# Nanobody variants against a putative pterin-4-alpha-carbinolamine dehydratase

The target is a putative pterin-4-alpha-carbinolamine dehydratase from Sphingomonadaceae.

Target sequence: MTALNDRELTAHLNSLPAWRHDAERKALHRRLSFATFADALAAMVRIGIEADKADHHPEWTNVYDRLDIWLTTHDVNGVTVRDIALARAIDAMFPA

Starting nanobody, numbered sequentially along the chain: EVQLLESGGGEVQPGGSLRLSCAASGFTFSSYGMSWYRQAPGKQREWVSTITSDGSTKYAESVKGRFTISRDNAKNTLYLQMSSLRAEDTAVYYCARGAKYIIVEDPGDASVWGQGTLVTVKP

A model of the two together, with the target as the first chain:
């Protein structure tokens, strides 16, 4: 498994408009906002279950009704197709 | 084909009230969250409030306690009841279709927009 180069990453990001490349964290980033903390927590449970099935887990921060998600592959210190796949799964659960 | 049409704007004195409406067509209204945004002269468009498909609401801090968002799914209509209006509330108000489950606050992420209705709060 190798990190995507800039051309490959750009190509995938064209189909992931809710996600941005965070160059400092070498990750895909998406912020989700909810009406309540309970909705944010439920979203983390849904995402967590799918991540666990894929054996690929996000880095994330929750502050009240906000959830920030970073997807990165630590082994290669960069974004891989596994990060892209999880980003697509999250978008299917929480379309913009 | 998807259309949002705002109405109800006008001039009002400080402390006054207005009710904005947004008639929606061309999509299953009840399946989407709906939002209000506003744009004051010379400013960027900013998020005001969202109501989710299941009726949960969220407000920008600047309007909390003064504005009430609501929806009538039978009439495909979104509302914004504005009270205790201030000069800084003067703006063109826009209706926007949002997401089903999440709050879309960034104007760049909103999918469909209305034409806007002007609210002027006289100094």
């Amino acid at each position: 498994m190798t990190a995507l180069n800039d051309r490959e990453l750009t190509a995938h990001l064209n189909s992931l408009p809710a996600w941005r490349h965070d160059a400092e964290r070498k990750a895909l980033h998406r912020r989700l906002s909810f009406a309540t903390f309970a909705d944010a927590l439920a979203a983390m449970v849904r995402i967590g279950i799918e991540a666990d099935k894929a054996d690929h887990h996000p880095e994330w921060t929750n502050v009240y009704d906000r959830l920030d998600i970073w997807l990165t592959t630590h082994d290669v210190n960069g974004v891989t197709v596994r990060d892209i796949a999880l980003a697509r799964a999250i978008d299917a659960m929480f379309p913009a | 084909e998807v259309q949002l049409l705002e109405s109800g704007g006008g001039e009002v004195q400080p402390g006054g009230s207005l009710r904005l409406s947004c008639a929606a067509s061309g999509f299953t209204f009840s399946s989407y969250g709906m939002s209000w945004y506003r744009q004051a002269p010379g400013k960027q468009r900013e998020w005001v409030s969202t109501i989710t498909s299941d009726g949960s609401t969220k407000y920008a801090e600047s309007v909390k306690g003064r504005f009430t968002i609501s929806r009538d799914n039978a009439k495909n209509t979104l509302y914004l009841q504005m009270s205790s209006l201030r000069a800084e509330d003067t703006a063109v108000y826009y209706c926007a279709r949002g997401a089903k489950y999440i709050i879309v606050e960034d104007p760049g992420d909103a999918s469909v927009w209305g034409q806007g209705t002007l609210v002027t709060v006289k100094p």

All structures and changes in binding described here come from computation, and none is measured in the lab.

## Trial 1: G33->A

The CDR1 swap G33->A is predicted to be tolerated. Neither glycine nor alanine makes a lasting contact with the target, so the added methyl group apparently has little to offer. The starting nanobody remains the parent sequence, the best design so far and the basis for the next trial.

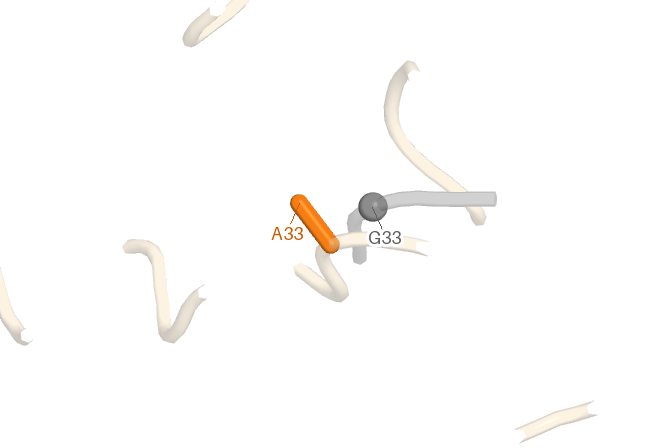
Binder swap G33->A, with the old side chain gray and the new one orange; target residues, blue in close-ups, are too distant to appear here. Dashes in these pictures mark polar contacts in a single prediction; the discussion ignores those that don't recur across predictions.

## Trial 2: I102->L/E105->K

In CDR3, I102->L/E105->K is predicted to be severely damaging. In the parent sequence, I102 nestles against target L32, F34 and F94, while binder E105 only grazes target S33. The variant has no reliably modelled binding position. Leucine's different branching may fit that hydrophobic cluster poorly, but the charge reversal could also be responsible.

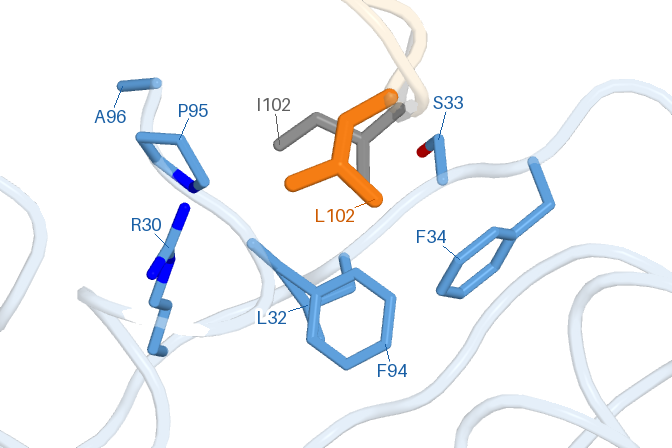
Binder I102->L overlaid on the parent pose, near target L32, F34 and F94.

## Trial 3: Y101->R/I103->N

Y101->R/I103->N is predicted to be highly damaging. Binder Y101 ordinarily rests on target F94, and binder I103 lies along target S33, F34 and A35, with a backbone-to-backbone hydrogen bond to S33. No convincing complex remains. Both swaps bring more polar groups to a largely nonpolar surface, a plausible cost that cannot be divided between them.

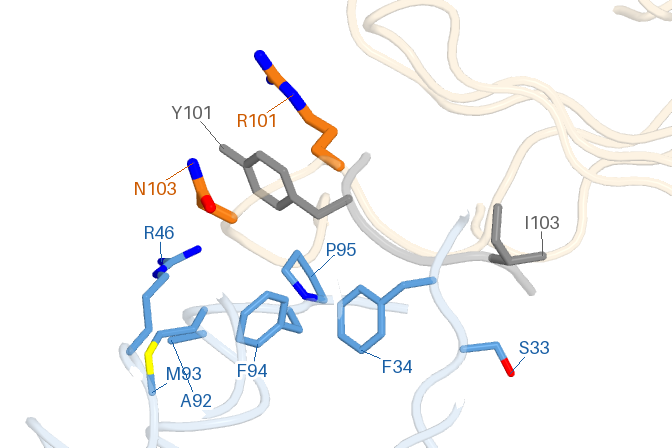
Binder Y101->R/I103->N overlaid on the parent pose, near target S33, F34 and F94.

## Trial 4: D109->Y

On its own, D109->Y is predicted to be very damaging. Binder D109 has no consistent target partner, yet the tyrosine variant cannot be placed with confidence. Lost contacts do not explain this; perhaps the ring is too bulky for this part of CDR3.

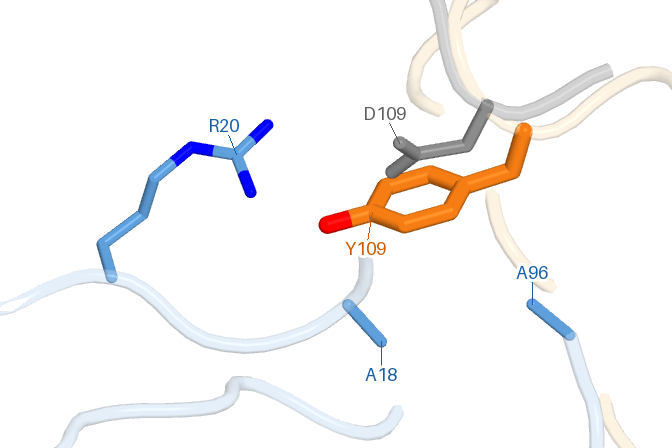
Binder D109->Y overlaid on the parent pose, near target A18, R20 and A96.

## Trial 5: Y101->W/E105->D

The pair Y101->W/E105->D is predicted to be severely damaging. Binder Y101 meets target F94 and binder E105 brushes target S33, but after the swaps the docking is uncertain. Aromatic character and negative charge are both preserved, which suggests that size or shape matters at one or both positions.

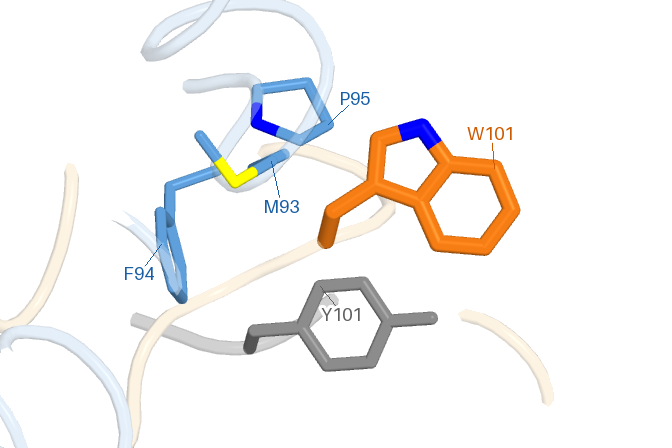
Binder Y101->W overlaid on the parent pose, near target M93, F94 and P95.

## Trial 6: S56->R/I103->V

S56->R/I103->V is predicted to be tolerated. Where serine in CDR2 only skims target A35, arginine lies against target D39 and forms a salt bridge with it. Binder V103 keeps isoleucine's contacts, and binder K58 gains contact with target A35. The additions bring no clear benefit, possibly because stripping water from charged groups offsets their attraction. Neither swap is kept.

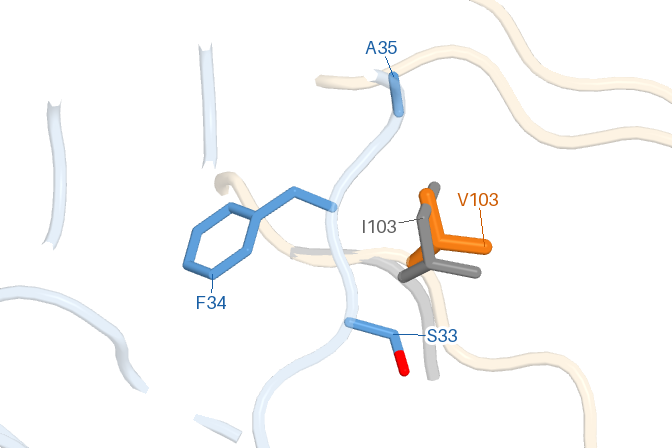
Binder I103->V beside target S33, F34 and A35.

## Trial 7: I103->V

Taken alone, I103->V is predicted to be tolerated. Valine preserves the backbone hydrogen bond to target S33 and the packing along target S33, F34 and A35. Both side chains are nonpolar and beta-branched, which suits an extended backbone, and isoleucine's extra carbon seems dispensable here. The parent sequence stays unchanged.

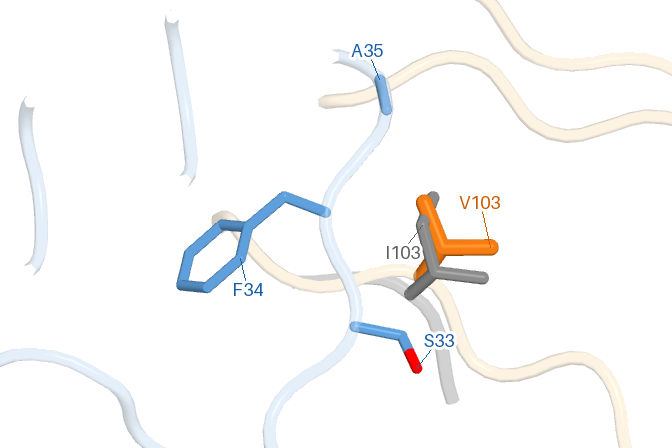
Binder I103->V with target S33, F34 and A35.

## Trial 8: K58->I/I102->F

Combining the swaps K58->I/I102->F is predicted to be highly damaging. The first removes the charge behind a salt bridge to target D65, and the second may crowd the cluster of target L32, F34 and F94. Either could explain why no dependable pose emerges.

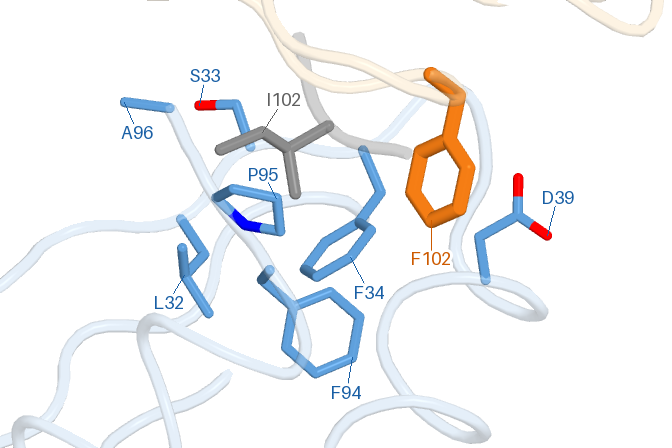
Binder I102->F overlaid on the parent pose, near target L32, F34 and F94.

## Trial 9: I103->G/D109->N

I103->G/D109->N is predicted to be very damaging, leaving the binder's placement unresolved. Glycine removes the side chain that covers target S33, F34 and A35, and may loosen the hydrogen-bonded backbone. Binder D109 has no steady contact to lose, although asparagine could still contribute to the decline.

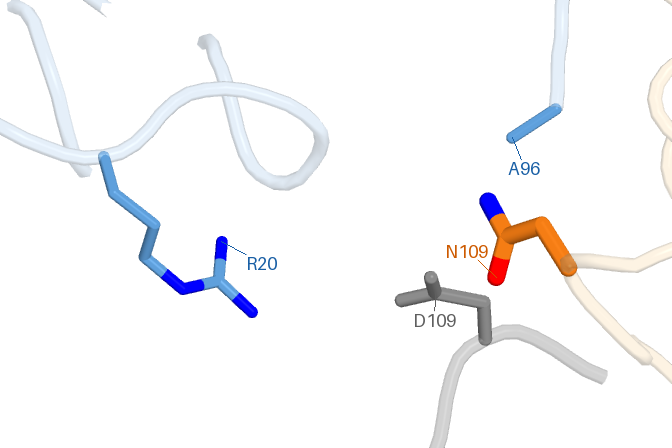
Binder D109->N overlaid on the parent pose, near target R20 and A96.

## Trial 10: A99->G/I103->V

The pair A99->G/I103->V is predicted to be damaging. Binder A99 normally touches target A96, and the variant's contacts are too uncertain to read. Since I103->V alone is tolerated in this parent sequence, suspicion falls on glycine, which gives up a methyl group and adds flexibility.

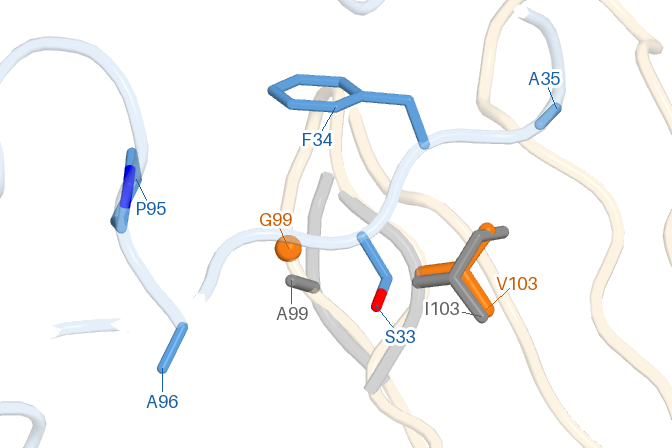
Binder A99->G/I103->V with target S33, F34, A35, P95 and A96.

## Trial 11: A99->F/I102->M

A99->F/I102->M is predicted to be severely damaging. A large ring replaces the methyl group against target A96, and a flexible chain replaces isoleucine against target L32, F34 and F94. No trustworthy complex results. Crowding or poorer packing could be the cause, but the swaps are not tested separately.

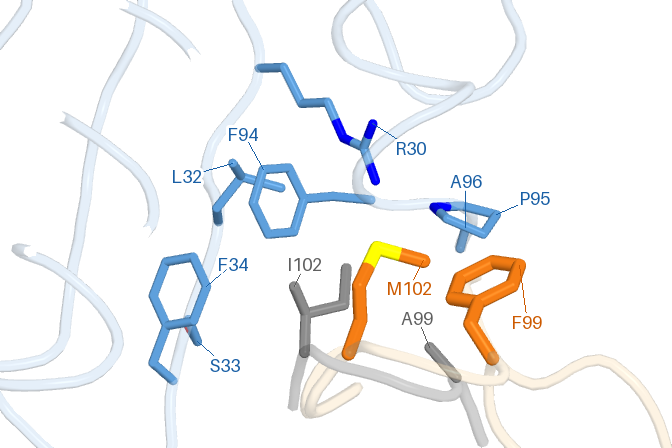
Binder A99->F/I102->M overlaid on the parent pose, near target L32, F34, F94 and A96.

## Trial 12: D109->L

The single swap D109->L is predicted to be highly advantageous. Whereas aspartate has no regular partner, leucine settles against target P17 and A18. These loop residues offer a small nonpolar patch, which leucine can probably cover without tyrosine's bulk or aspartate's charge. L109 joins the parent sequence.

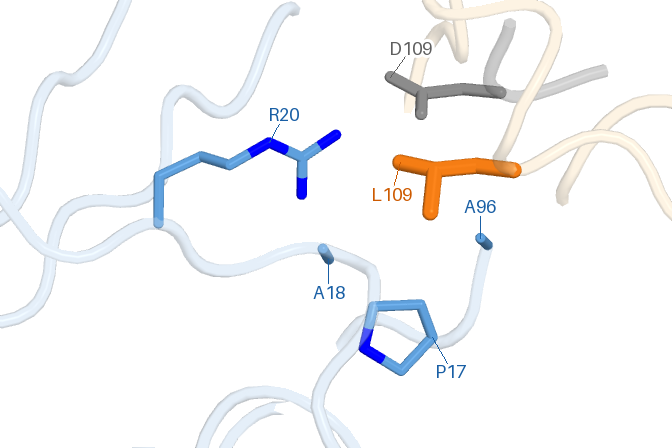
Binder D109->L with target P17, A18, R20 and A96.

## Trial 13: I103->T

I103->T is predicted to be very damaging. Isoleucine lies along target S33, F34 and A35, whereas the threonine variant finds no credible pose. Threonine resembles the earlier tolerated valine in shape but carries a hydroxyl, so polarity is the likely problem, though the two are tested in different parent sequences.

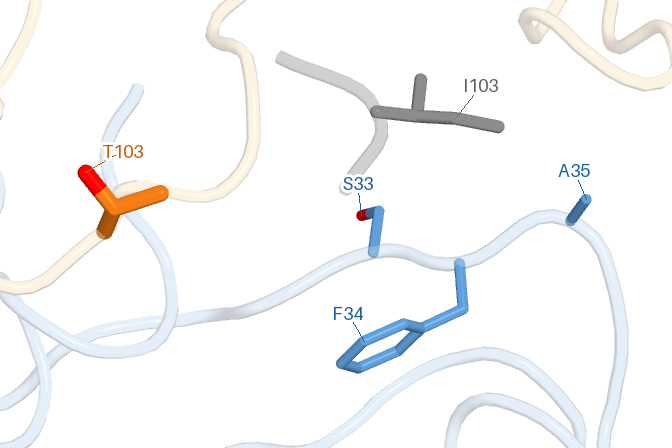
Binder I103->T overlaid on the parent pose, near target S33, F34 and A35.

## Trial 14: D54->G/S56->I

In CDR2, D54->G/S56->I is predicted to be advantageous. Binder I56 packs against target A35, which serine hardly reaches, while binder I103 gives up its own contact with that alanine. Binder position 54 has no steady partner before or after. The new hydrophobic contact is a plausible explanation, but glycine might also help the loop turn. Both swaps are carried forward.

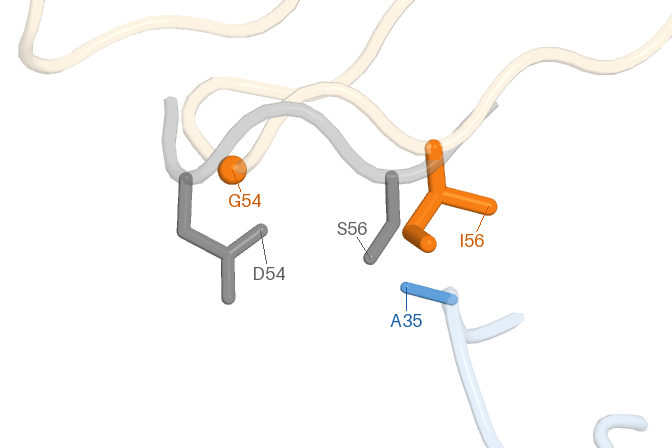
Binder D54->G/S56->I with target A35.

## Trial 15: I56->L

The swap I56->L is predicted to be severely damaging. Isoleucine rests on target A35, but with leucine the complex becomes uncertain. The two are isomers, so branching may matter in this version of the loop. Contacts alone do not explain so large a drop, since serine and arginine both allow a modelled complex in earlier designs.

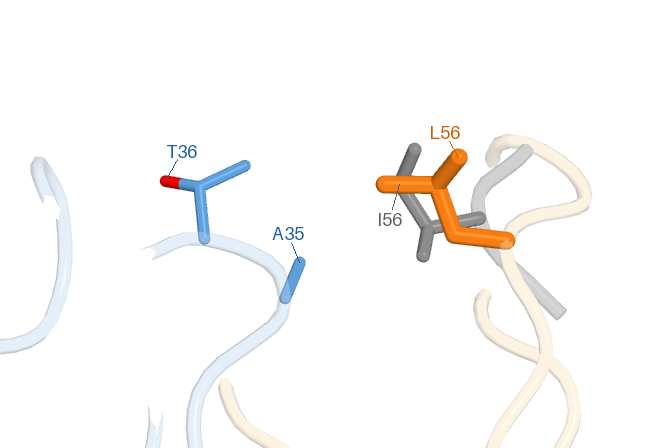
Binder I56->L with target A35 and T36.

## Trial 16: I103->V/L109->D

I103->V/L109->D is predicted to be highly damaging, with no well-defined docking. The swaps shorten the side chain against target S33 and F34 and remove the leucine covering target P17 and A18. Trials 7 and 12 point to the loss of leucine as the likelier cause.

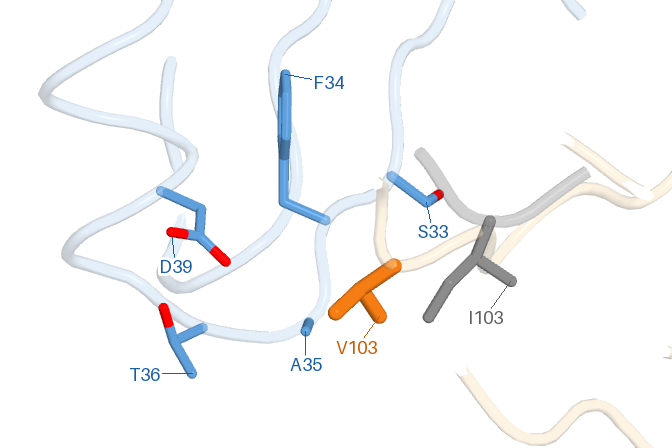
Binder I103->V overlaid on the parent pose, near target S33, F34 and A35.

## Trial 17: L109->F

By itself, L109->F is predicted to be very damaging. Leucine fits against target P17 and A18, while the phenylalanine variant cannot be positioned reliably. Together with the tyrosine result, this suggests that hydrophobicity is insufficient and that a rigid ring fits poorly here.

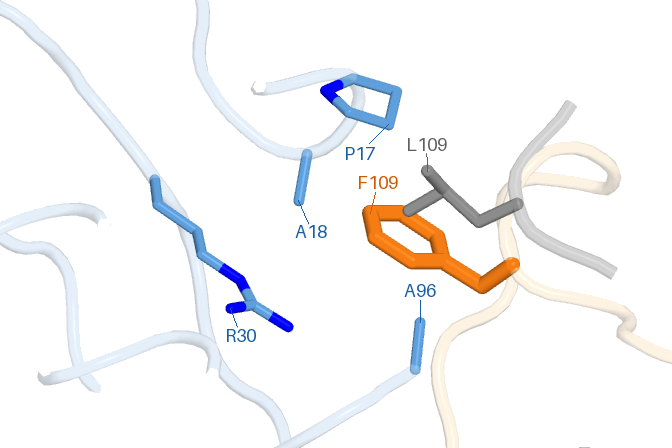
Binder L109->F overlaid on the parent pose, near target P17, A18, R30 and A96.

## Trial 18: Y101->I/A110->V

The pair Y101->I/A110->V is predicted to be advantageous. In the current parent sequence, Y101 only brushes target F34, M93, F94 and P95, whereas isoleucine packs against F94. Binder K58 also gains contact with target A35 and a hydrogen bond to its backbone. Binder position 110 has no lasting target contact either way. Better packing by I101 may explain the gain, though V110 could help shape the loop. Both swaps enter the parent sequence.

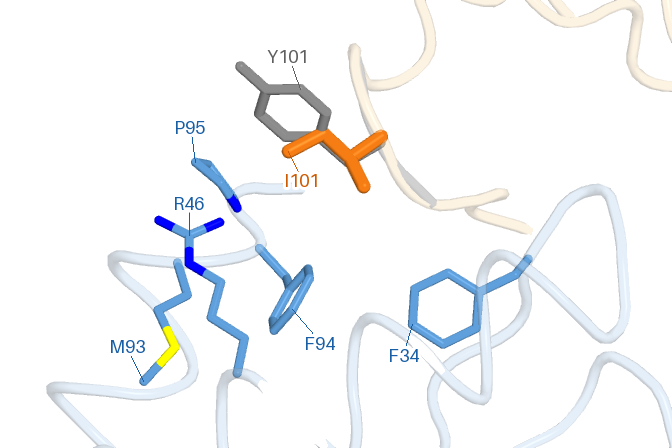
Binder Y101->I with target F34, R46, M93, F94 and P95.

## Trial 19: A99->S/D106->T

A99->S/D106->T is predicted to be damaging. Serine keeps alanine's contact with target A96 and adds a hydrogen bond to the backbone of target P95. Binder I101 and I102 also gain contacts with target P95 and A96, respectively. However, binder D106 forms a salt bridge with target R20, and threonine finds no steady partner. That loss may outweigh the additions, although neither swap is isolated. Neither is kept.

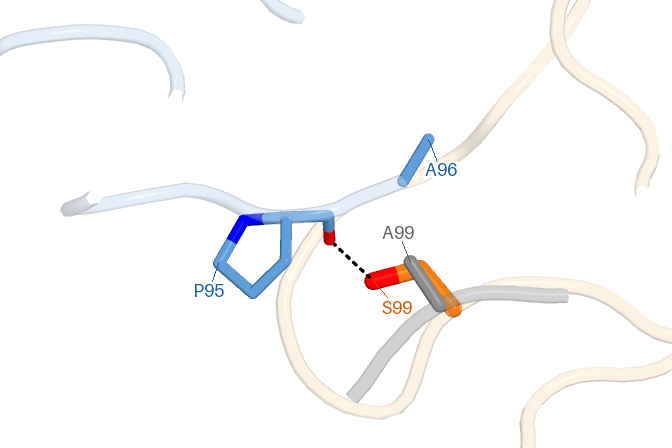
Binder A99->S with target P95 and A96.

## The resulting design

The best design comes from trial 18 and carries D54->G/S56->I/Y101->I/D109->L/A110->V. Together these swaps are predicted to be highly advantageous over the start, and the interface is modelled with confidence.

Final sequence: EVQLLESGGGEVQPGGSLRLSCAASGFTFSSYGMSWYRQAPGKQREWVSTITSGGITKYAESVKGRFTISRDNAKNTLYLQMSSLRAEDTAVYYCARGAKIIIVEDPGLVSVWGQGTLVTVKP

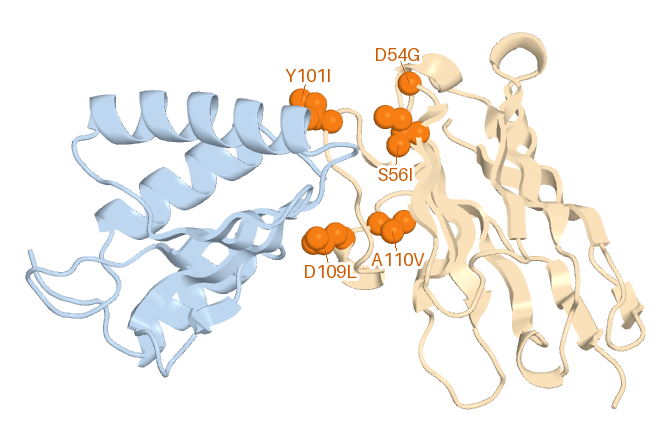
The whole final complex, with the target pale blue, the binder pale orange and side chains that differ from the start as orange spheres.

## What this target wants from a binder

The predictions favor a CDR3 with aliphatic side chains of particular shapes. Binder I102 meets target L32, F34 and F94, binder I101 adds to the packing on target F94, and binder A99 and V104 rest on target A96. Binder position 103 pairs its backbone with target S33 and suits isoleucine or, at least in the starting design, valine. The clearest single gain is leucine at binder position 109, against target P17 and A18.

Around this core, the models favor keeping two salt bridges, binder K58 to target D65 and binder D106 to target R20. They also favor binder I56 against target A35, introduced together with G54.

Single swaps argue against aromatic rings or aspartate at binder position 109, threonine at 103 and leucine at 56. Paired swaps suggest, less directly, leaving binder A99, I102 and E105 alone and avoiding arginine or tryptophan at 101. Overall, the predictions favor closely fitting nonpolar side chains over added bulk or extra polar contacts.